Minibinder designs against a PqqD family protein

The target is a PqqD family protein from unclassified bacteria.

Target sequence: MLSRLFNRQAQRFAGIDFLDLIPVGGVPYERDPADQRVVLLMPRYRDFFFGRLIQPRLGPEKRFVRMKLDARGSYLWGQMDGRRRIGDLVAGFREAFPEDGAQAPERISGYLYNMYEQKLLIFKNLR

Starting binder sequence: GRKKRMKELAEEIKSLVEEEEFGKAREFLDELEEIVEQIEKKEAFKEPLKNLAKALERGDYELALVRVNNVERLVNVYIVLSAFEPD

A model of the two together, with the target as the first chain:
Amino acid sequence: MLSRLFNRQAQRFAGIDFLDLIPVGGVPYERDPADQRVVLLMPRYRDFFFGRLIQPRLGPEKRFVRMKLDARGSYLWGQMDGRRRIGDLVAGFREAFPEDGAQAPERISGYLYNMYEQKLLIFKNLR
Amino acid sequence: GRKKRMKELAEEIKSLVEEEEFGKAREFLDELEEIVEQIEKKEAFKEPLKNLAKALERGDYELALVRVNNVERLVNVYIVLSAFEPD
């Protein structure tokens, strides 16, 4: 029973090559006209009380916290079209940022997994 | 580094709020505010940090807990989204 609780995420990923997952953005976003970087619009309140009762009643400008991505994050977010697998994103990233070297697959995979954990994206083909 | 300190501060403030040590929580919040002024993404933190400070000054336990959880979430998101940045 306890191992089931601690392994809930591991069970979802069992038998899956992470590079085969298809990420899809899970929050609204804008592009900054000055530099074309992605700005994520994260819900301001996520807790049960404020997230369910207050957030929907706020005006549009007060519903979100704006979190601007760097150039590499903006590239990855922009390439997430609901069809590309993570492996495809890694390949494109290596062409766009060749200076990041051989560790790009691990860094990108970790980055996307961490975004998934923060509920900023989902994986379309994850049960 | 700076990201590590931000995470430690968010966790410490939350622990102190849970113990209703609002004065001590405010002291750590002051340090977090100083660090946030040095990062590019400081505008995302402005209102959340201000709202936590107000909750601590009022001594409102339930509100302070909600506000510190929100600050902790934003620190964690900032750390994730800035993973390609040096520091």

All structures and effects on binding described here are computed estimates, and none has been tested by experiment.

The first design makes the replacements A44G and L63M in the starting binder, and is predicted to bind more weakly. In the parent sequence, A44 in helix 3 rests against target M67, and L63 in helix 4 against target F50. Glycine only grazes target V65, and methionine finds no lasting partner. Binder Y78 picks up M67, but this apparently does not make up for the two lost nonpolar contacts.

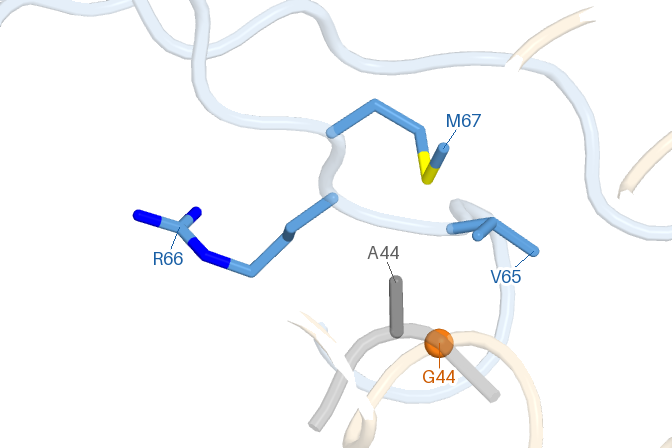
A44G near target V65, R66 and M67, with the old side chain in gray, the new one in orange and target residues in blue. Only one of the repeated predictions is pictured each time, with dashes for its possible hydrogen bonds; the text counts only contacts that most of the models share.

With R73M and E85R, predicted binding is much weaker. Binder R73, in helix 4, hydrogen bonds to the backbone of target P43 and R44, which a methionine side chain cannot do. Binder E85 lies in the terminal loop against target D70, where a positive charge might seem a better match. The new complex cannot be modeled reliably, and the two effects cannot be separated.

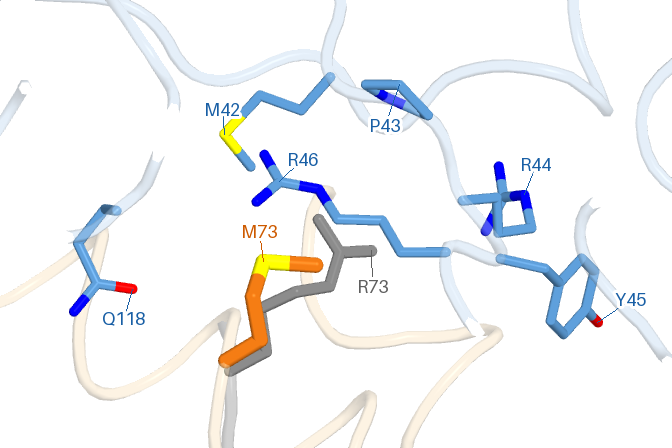
R73M beside target P43, R44, Y45 and R46.

The combination of A44D and R73W is predicted to impair binding. It puts a charge where the binder's alanine meets the nonpolar target M67, and a bulky ring where its arginine reaches the target backbone. Either could be harmful, but the binder's placement is too uncertain to tell.

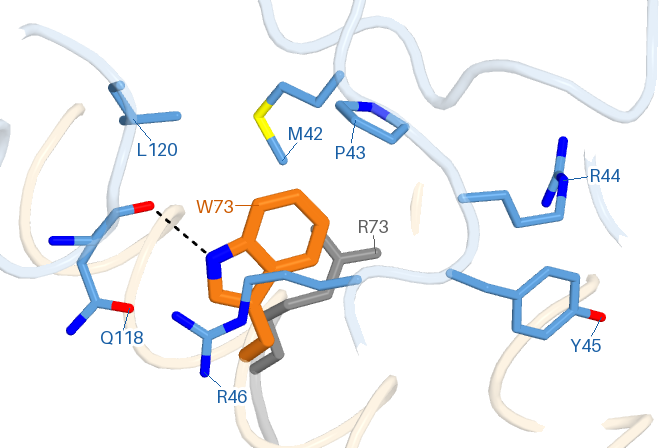
R73W beside target P43, R44, Y45 and R46.

F84Y alone is strongly disfavored by the calculation. In the binder's terminal loop, F84 nestles among target R72, L76, F93, R107 and Y111. Tyrosine adds only a hydroxyl, yet no dependable binding mode emerges. The pocket may lack room for that group, or a partner to hydrogen bond with it.

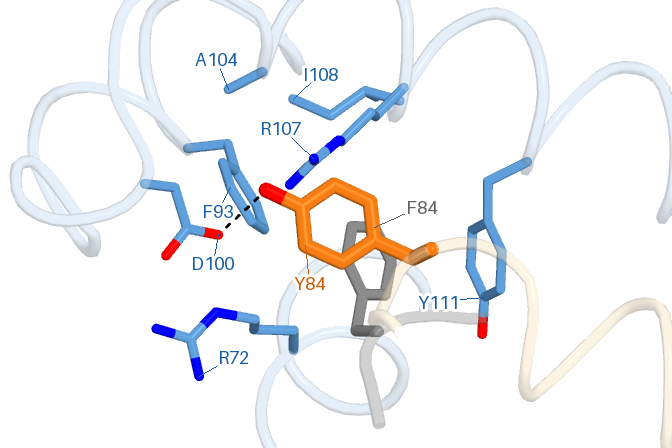
F84Y among target R72, F93, R107 and Y111.

A design carrying only R73I is predicted to bind far worse. Isoleucine removes a positive charge from beside target R46, but also gives up the hydrogen bonds to target P43 and R44, and the model no longer settles on a clear complex. The hydrogen bonds seem to outweigh the repulsion, which also fits the designs with methionine and tryptophan here.

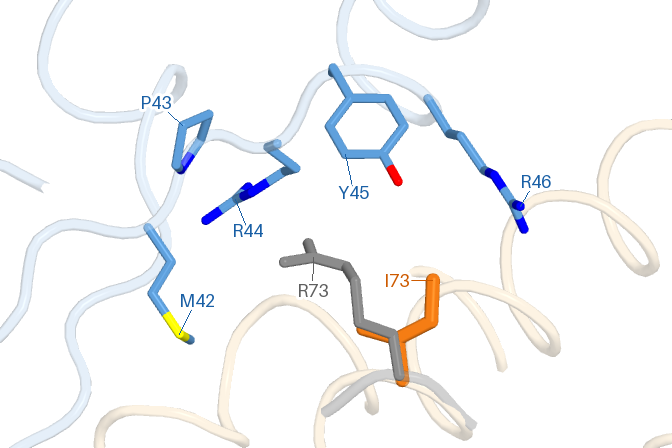
R73I near target M42, P43, R44 and R46.

Together, L81R and E85P are predicted to weaken binding greatly. Binder L81, in helix 4, fills a hydrophobic pocket formed by target L40, M67, L69, M115 and L120. Arginine would have to bury a charge there, while proline restricts the binder's loop near target D70. The resulting structure is too uncertain to assign the loss to either.

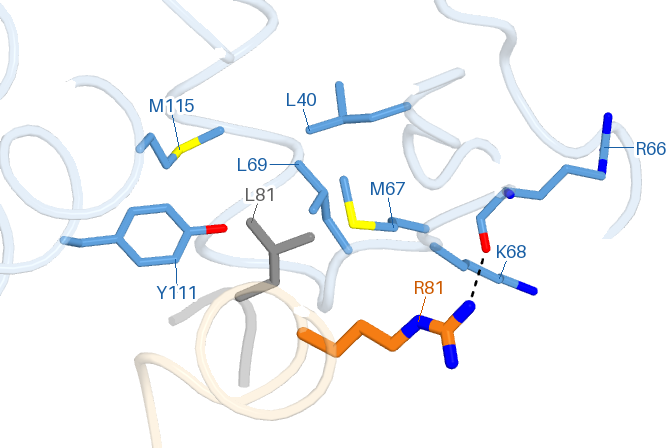
L81R among target L40, M67, L69 and M115.

Predicted binding is also much weaker with L81H by itself, and the binder has no well-defined position on the target. Histidine is a rigid, polar ring, probably a poor match for the leucines and methionines that surround binder L81.

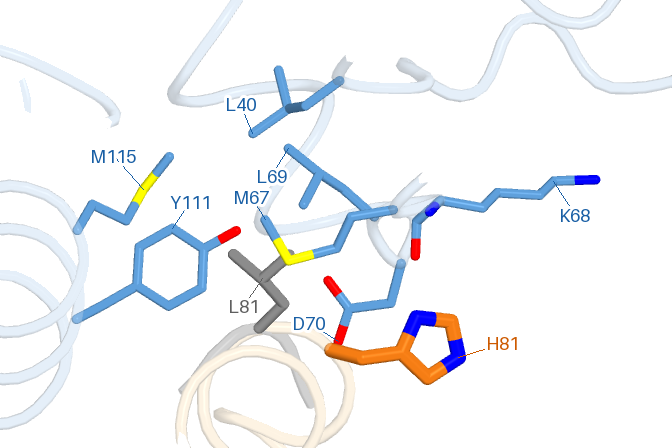
L81H among target L40, M67, L69 and M115.

The design with P48D and N76E is predicted to bind much more tightly. In binder helix 3, P48 only brushes target R44, whereas D48 lies against it and forms a salt bridge, taking over from binder E47. Position 76 in helix 4 makes only glancing contact with target Q118 before and after. Binder V66 and N70 also gain contact with target Y45, and the backbone of binder A83 hydrogen bonds to target R107, although binder L81 loses target L40. The new charge pair is a plausible cause, but neither replacement is tried alone. Both are carried forward in the new parent sequence.

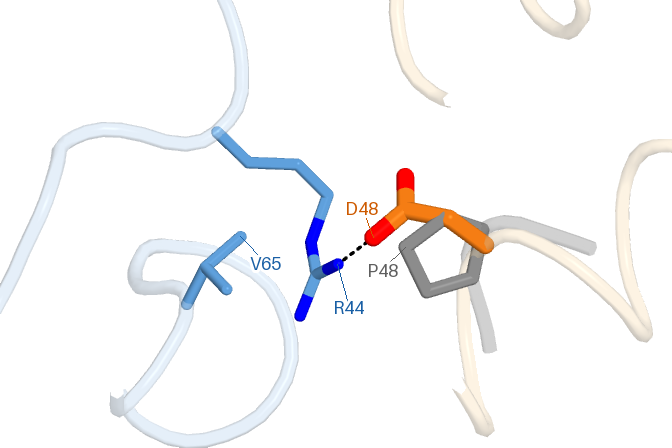
P48D beside target R44 and V65.

Against this parent sequence, L81A is predicted to bind worse. Alanine still touches target M67 and L69, and its backbone hydrogen bonds to that of target D70, but it no longer reaches target M115 or L120. A small side chain appears to fit the pocket while leaving it underfilled.

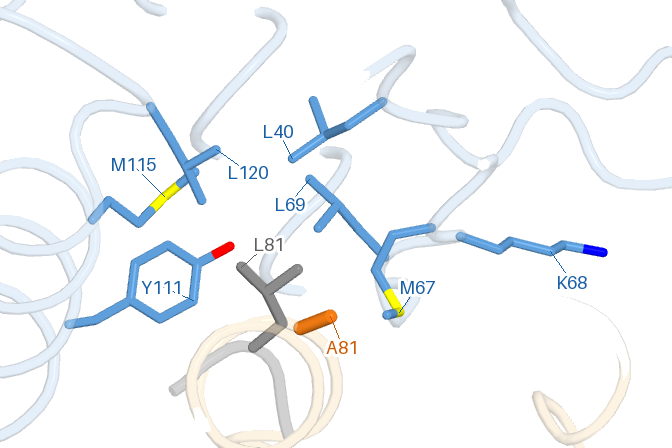
L81A among target M67, L69, M115 and L120.

E47K with V66A leaves predicted binding about the same, and the pair is not kept. Lysine in binder helix 3 stays against target R44 and also meets target K62, despite their like charges. In helix 4, alanine gives up valine's contacts with target Y45 and F50. Both positions may be tolerant, or the effects may cancel.

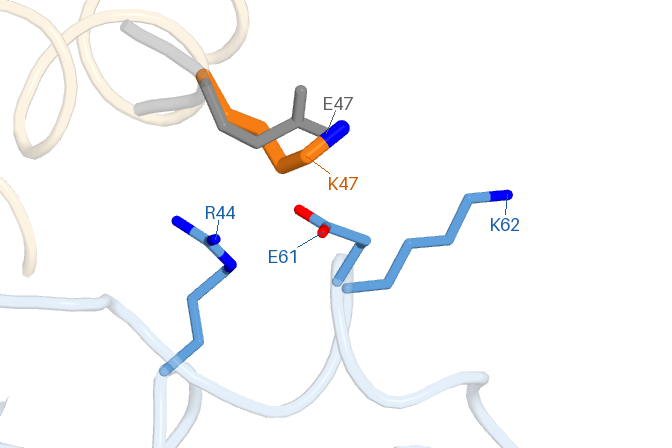
E47K near target R44, E61 and K62.

The replacement L74R is predicted to impair binding severely. Binder L74, in helix 4, lies against target V65. Arginine keeps this contact and hydrogen bonds to the backbone of target R44, but brings its charge close to that residue's positive side chain. Binder V77 also loses target M67. Repulsion and disturbed packing probably cost more than the hydrogen bond returns.

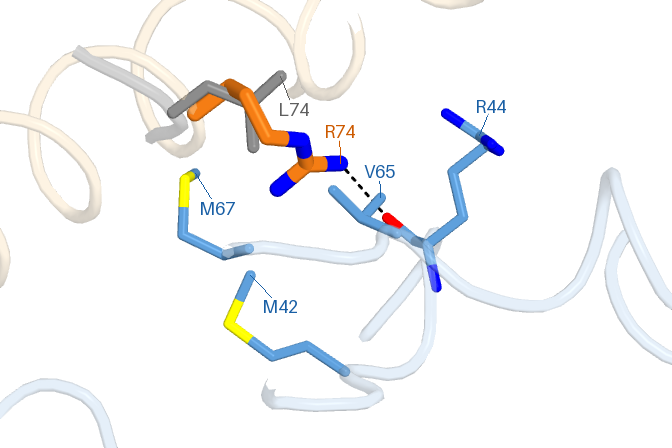
L74R near target M42, R44, V65 and M67.

With L74Y and Y78F, the binder is predicted to bind more weakly. Y74 spreads across target M42, R44, V65 and M67 and hydrogen bonds to the R44 backbone, while F78 loses the faint contact that Y78 has with target M67. Binder E47 and D48 no longer nestle against target R44, so the larger ring at 74 may be crowding them out. A more extensive contact at one position does not guarantee a better interface.

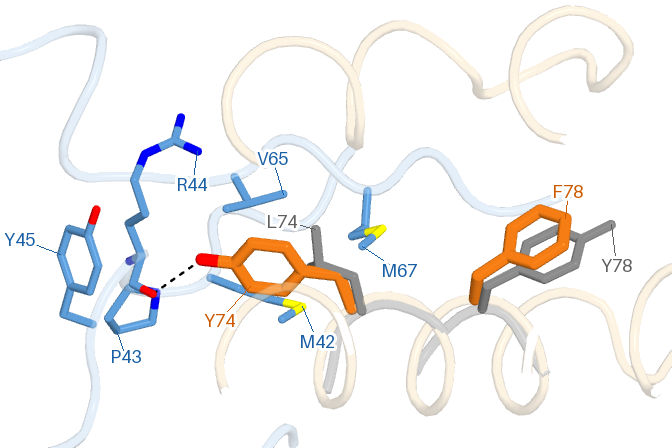
L74Y and Y78F near target M42, R44, V65 and M67.

The pair L81S and A83E is disfavored by the calculation. In the binder's terminal loop, E83 adds a salt bridge to target R107, a backbone hydrogen bond to target D70 and contact with target Y111. Serine at 81, like alanine, falls short of target M115 and L120. The polar gains seem unable to pay for the underfilled pocket, though A83E is not assessed alone.

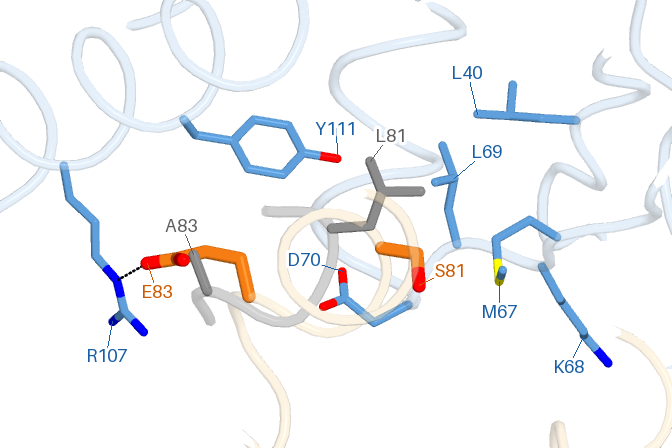
L81S and A83E near target M67, L69, D70, R107 and Y111.

For D48R, predicted binding is far weaker. The binder's side chain still lies against target R44, but a salt bridge becomes a pairing of like charges. Binder E47 also loses R44, and binder V66 loses target Y45 and F50. This single replacement supports the view that charge at position 48 matters.

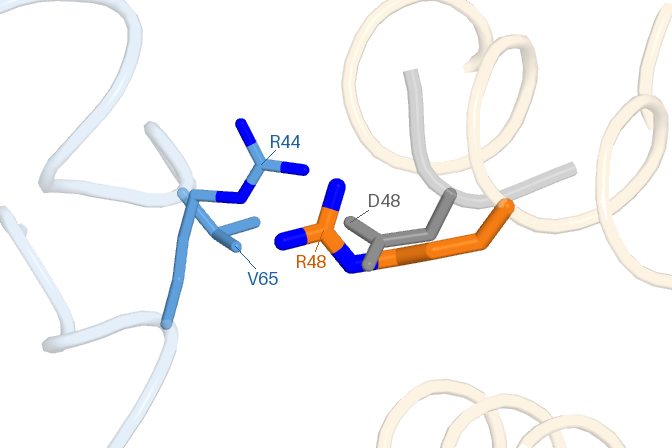
D48R beside target R44 and V65.

A design combining A44L and D48Q is predicted to bind much worse. Neutral glutamine cannot keep the salt bridge to target R44, and leucine may be too large for the space alanine occupies beside target M67. Both explanations are tentative, since the modeled arrangement is unreliable.

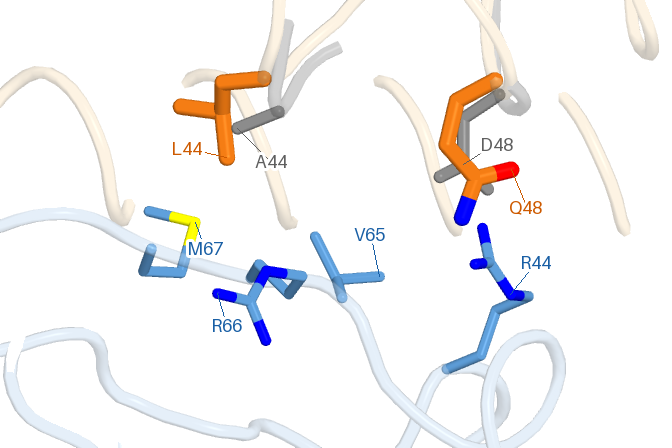
A44L and D48Q near target R44, V65 and M67.

K41F makes no appreciable difference to predicted binding and is not retained. In the binder loop before helix 3, phenylalanine leans on target M67 just as lysine does, while binder A44 loses M67 and binder V66 loses target Y45. A more hydrophobic side chain here seems to bring no net benefit.

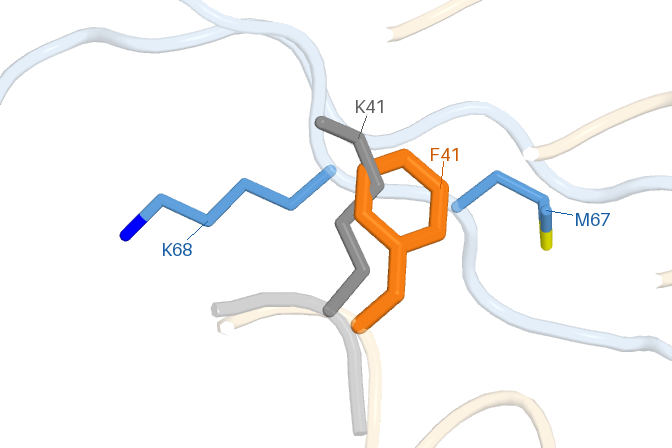
K41F beside target M67 and K68.

The calculation neither favors nor disfavors E47D, so the parent sequence stays as it is. The shorter acid all but withdraws from target R44. Farther away, binder E62 gains a salt bridge to target R57, and binder L63 and V66 meet target L58 and I54. Together with the E47K design, this suggests that position 47 matters little once binder D48 pairs with R44.

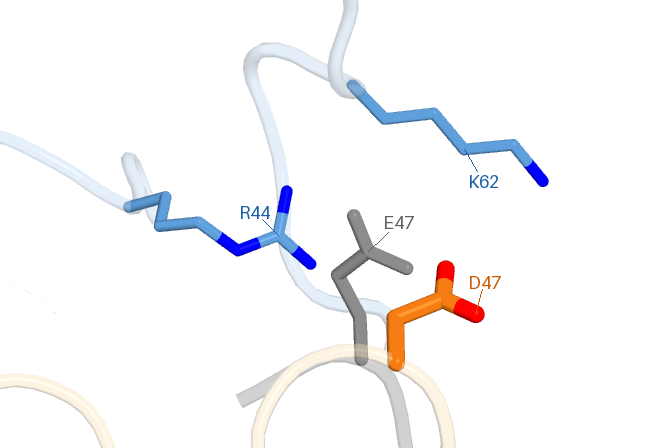
E47D near target R44 and K62.

K41N is predicted to improve binding, and is carried forward. Asparagine keeps the binder loop against target M67, adds contact with target K68 and hydrogen bonds to the K68 backbone. Binder R73 also regains its hydrogen bond to the backbone of target R44 and binder L81 returns to target L40, although binder A83 loses its bond to target R107. A short amide may suit the exposed edge of this target strand better than lysine or phenylalanine does.

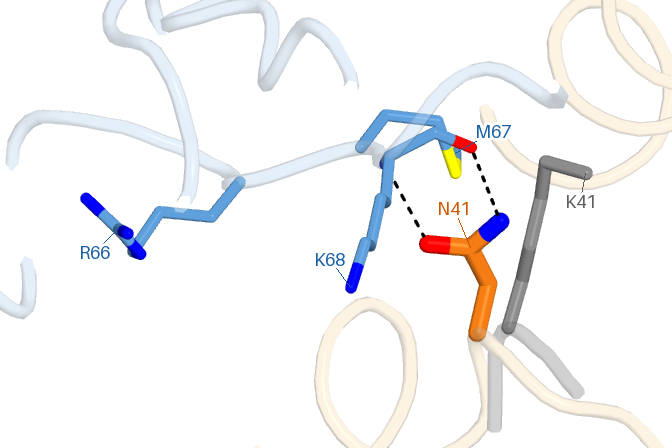
K41N beside target R66, M67 and K68.

The best design overall carries K41N, P48D and N76E. It is predicted to bind much more tightly than the starting binder, and its interface is modeled with confidence.

Final binder sequence: GRKKRMKELAEEIKSLVEEEEFGKAREFLDELEEIVEQIENKEAFKEDLKNLAKALERGDYELALVRVNNVERLVEVYIVLSAFEPD

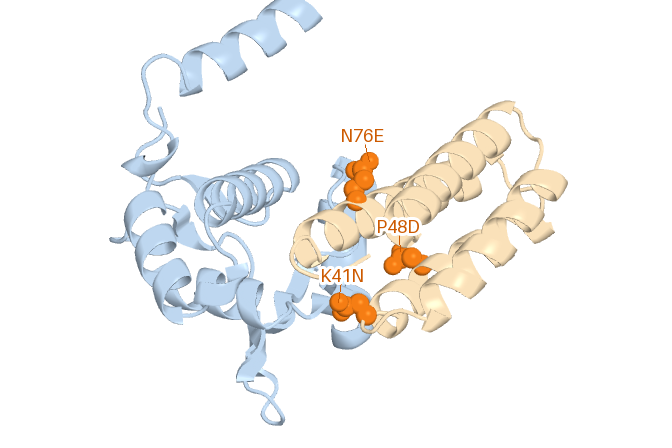
The final complex, with the target in pale blue, the binder in pale orange and the side chains that differ from the start as orange spheres.

The predictions favor a binder that holds the target's hydrophobic surface with helix 4 and the loop after it. They prefer leucine at binder position 81, in the pocket around target M67, L69, M115 and L120, and phenylalanine at 84, among target L76, F93 and Y111. Binder V77 and V80 extend this nonpolar face but are never varied. Around that core, the predictions favor arginine at 73 for the backbone of target P43 and R44, aspartate at 48 for the charge of target R44, and asparagine at 41 for the backbone of target K68. Binder L74, A44 and E76 are best kept, though the evidence for the last two comes only from paired replacements, and position 47 appears tolerant.

The calculations argue against small or polar side chains at binder position 81, a hydroxyl on the ring at 84, nonpolar replacements at 73, and positive charge at 48 or 74, where it faces target R44.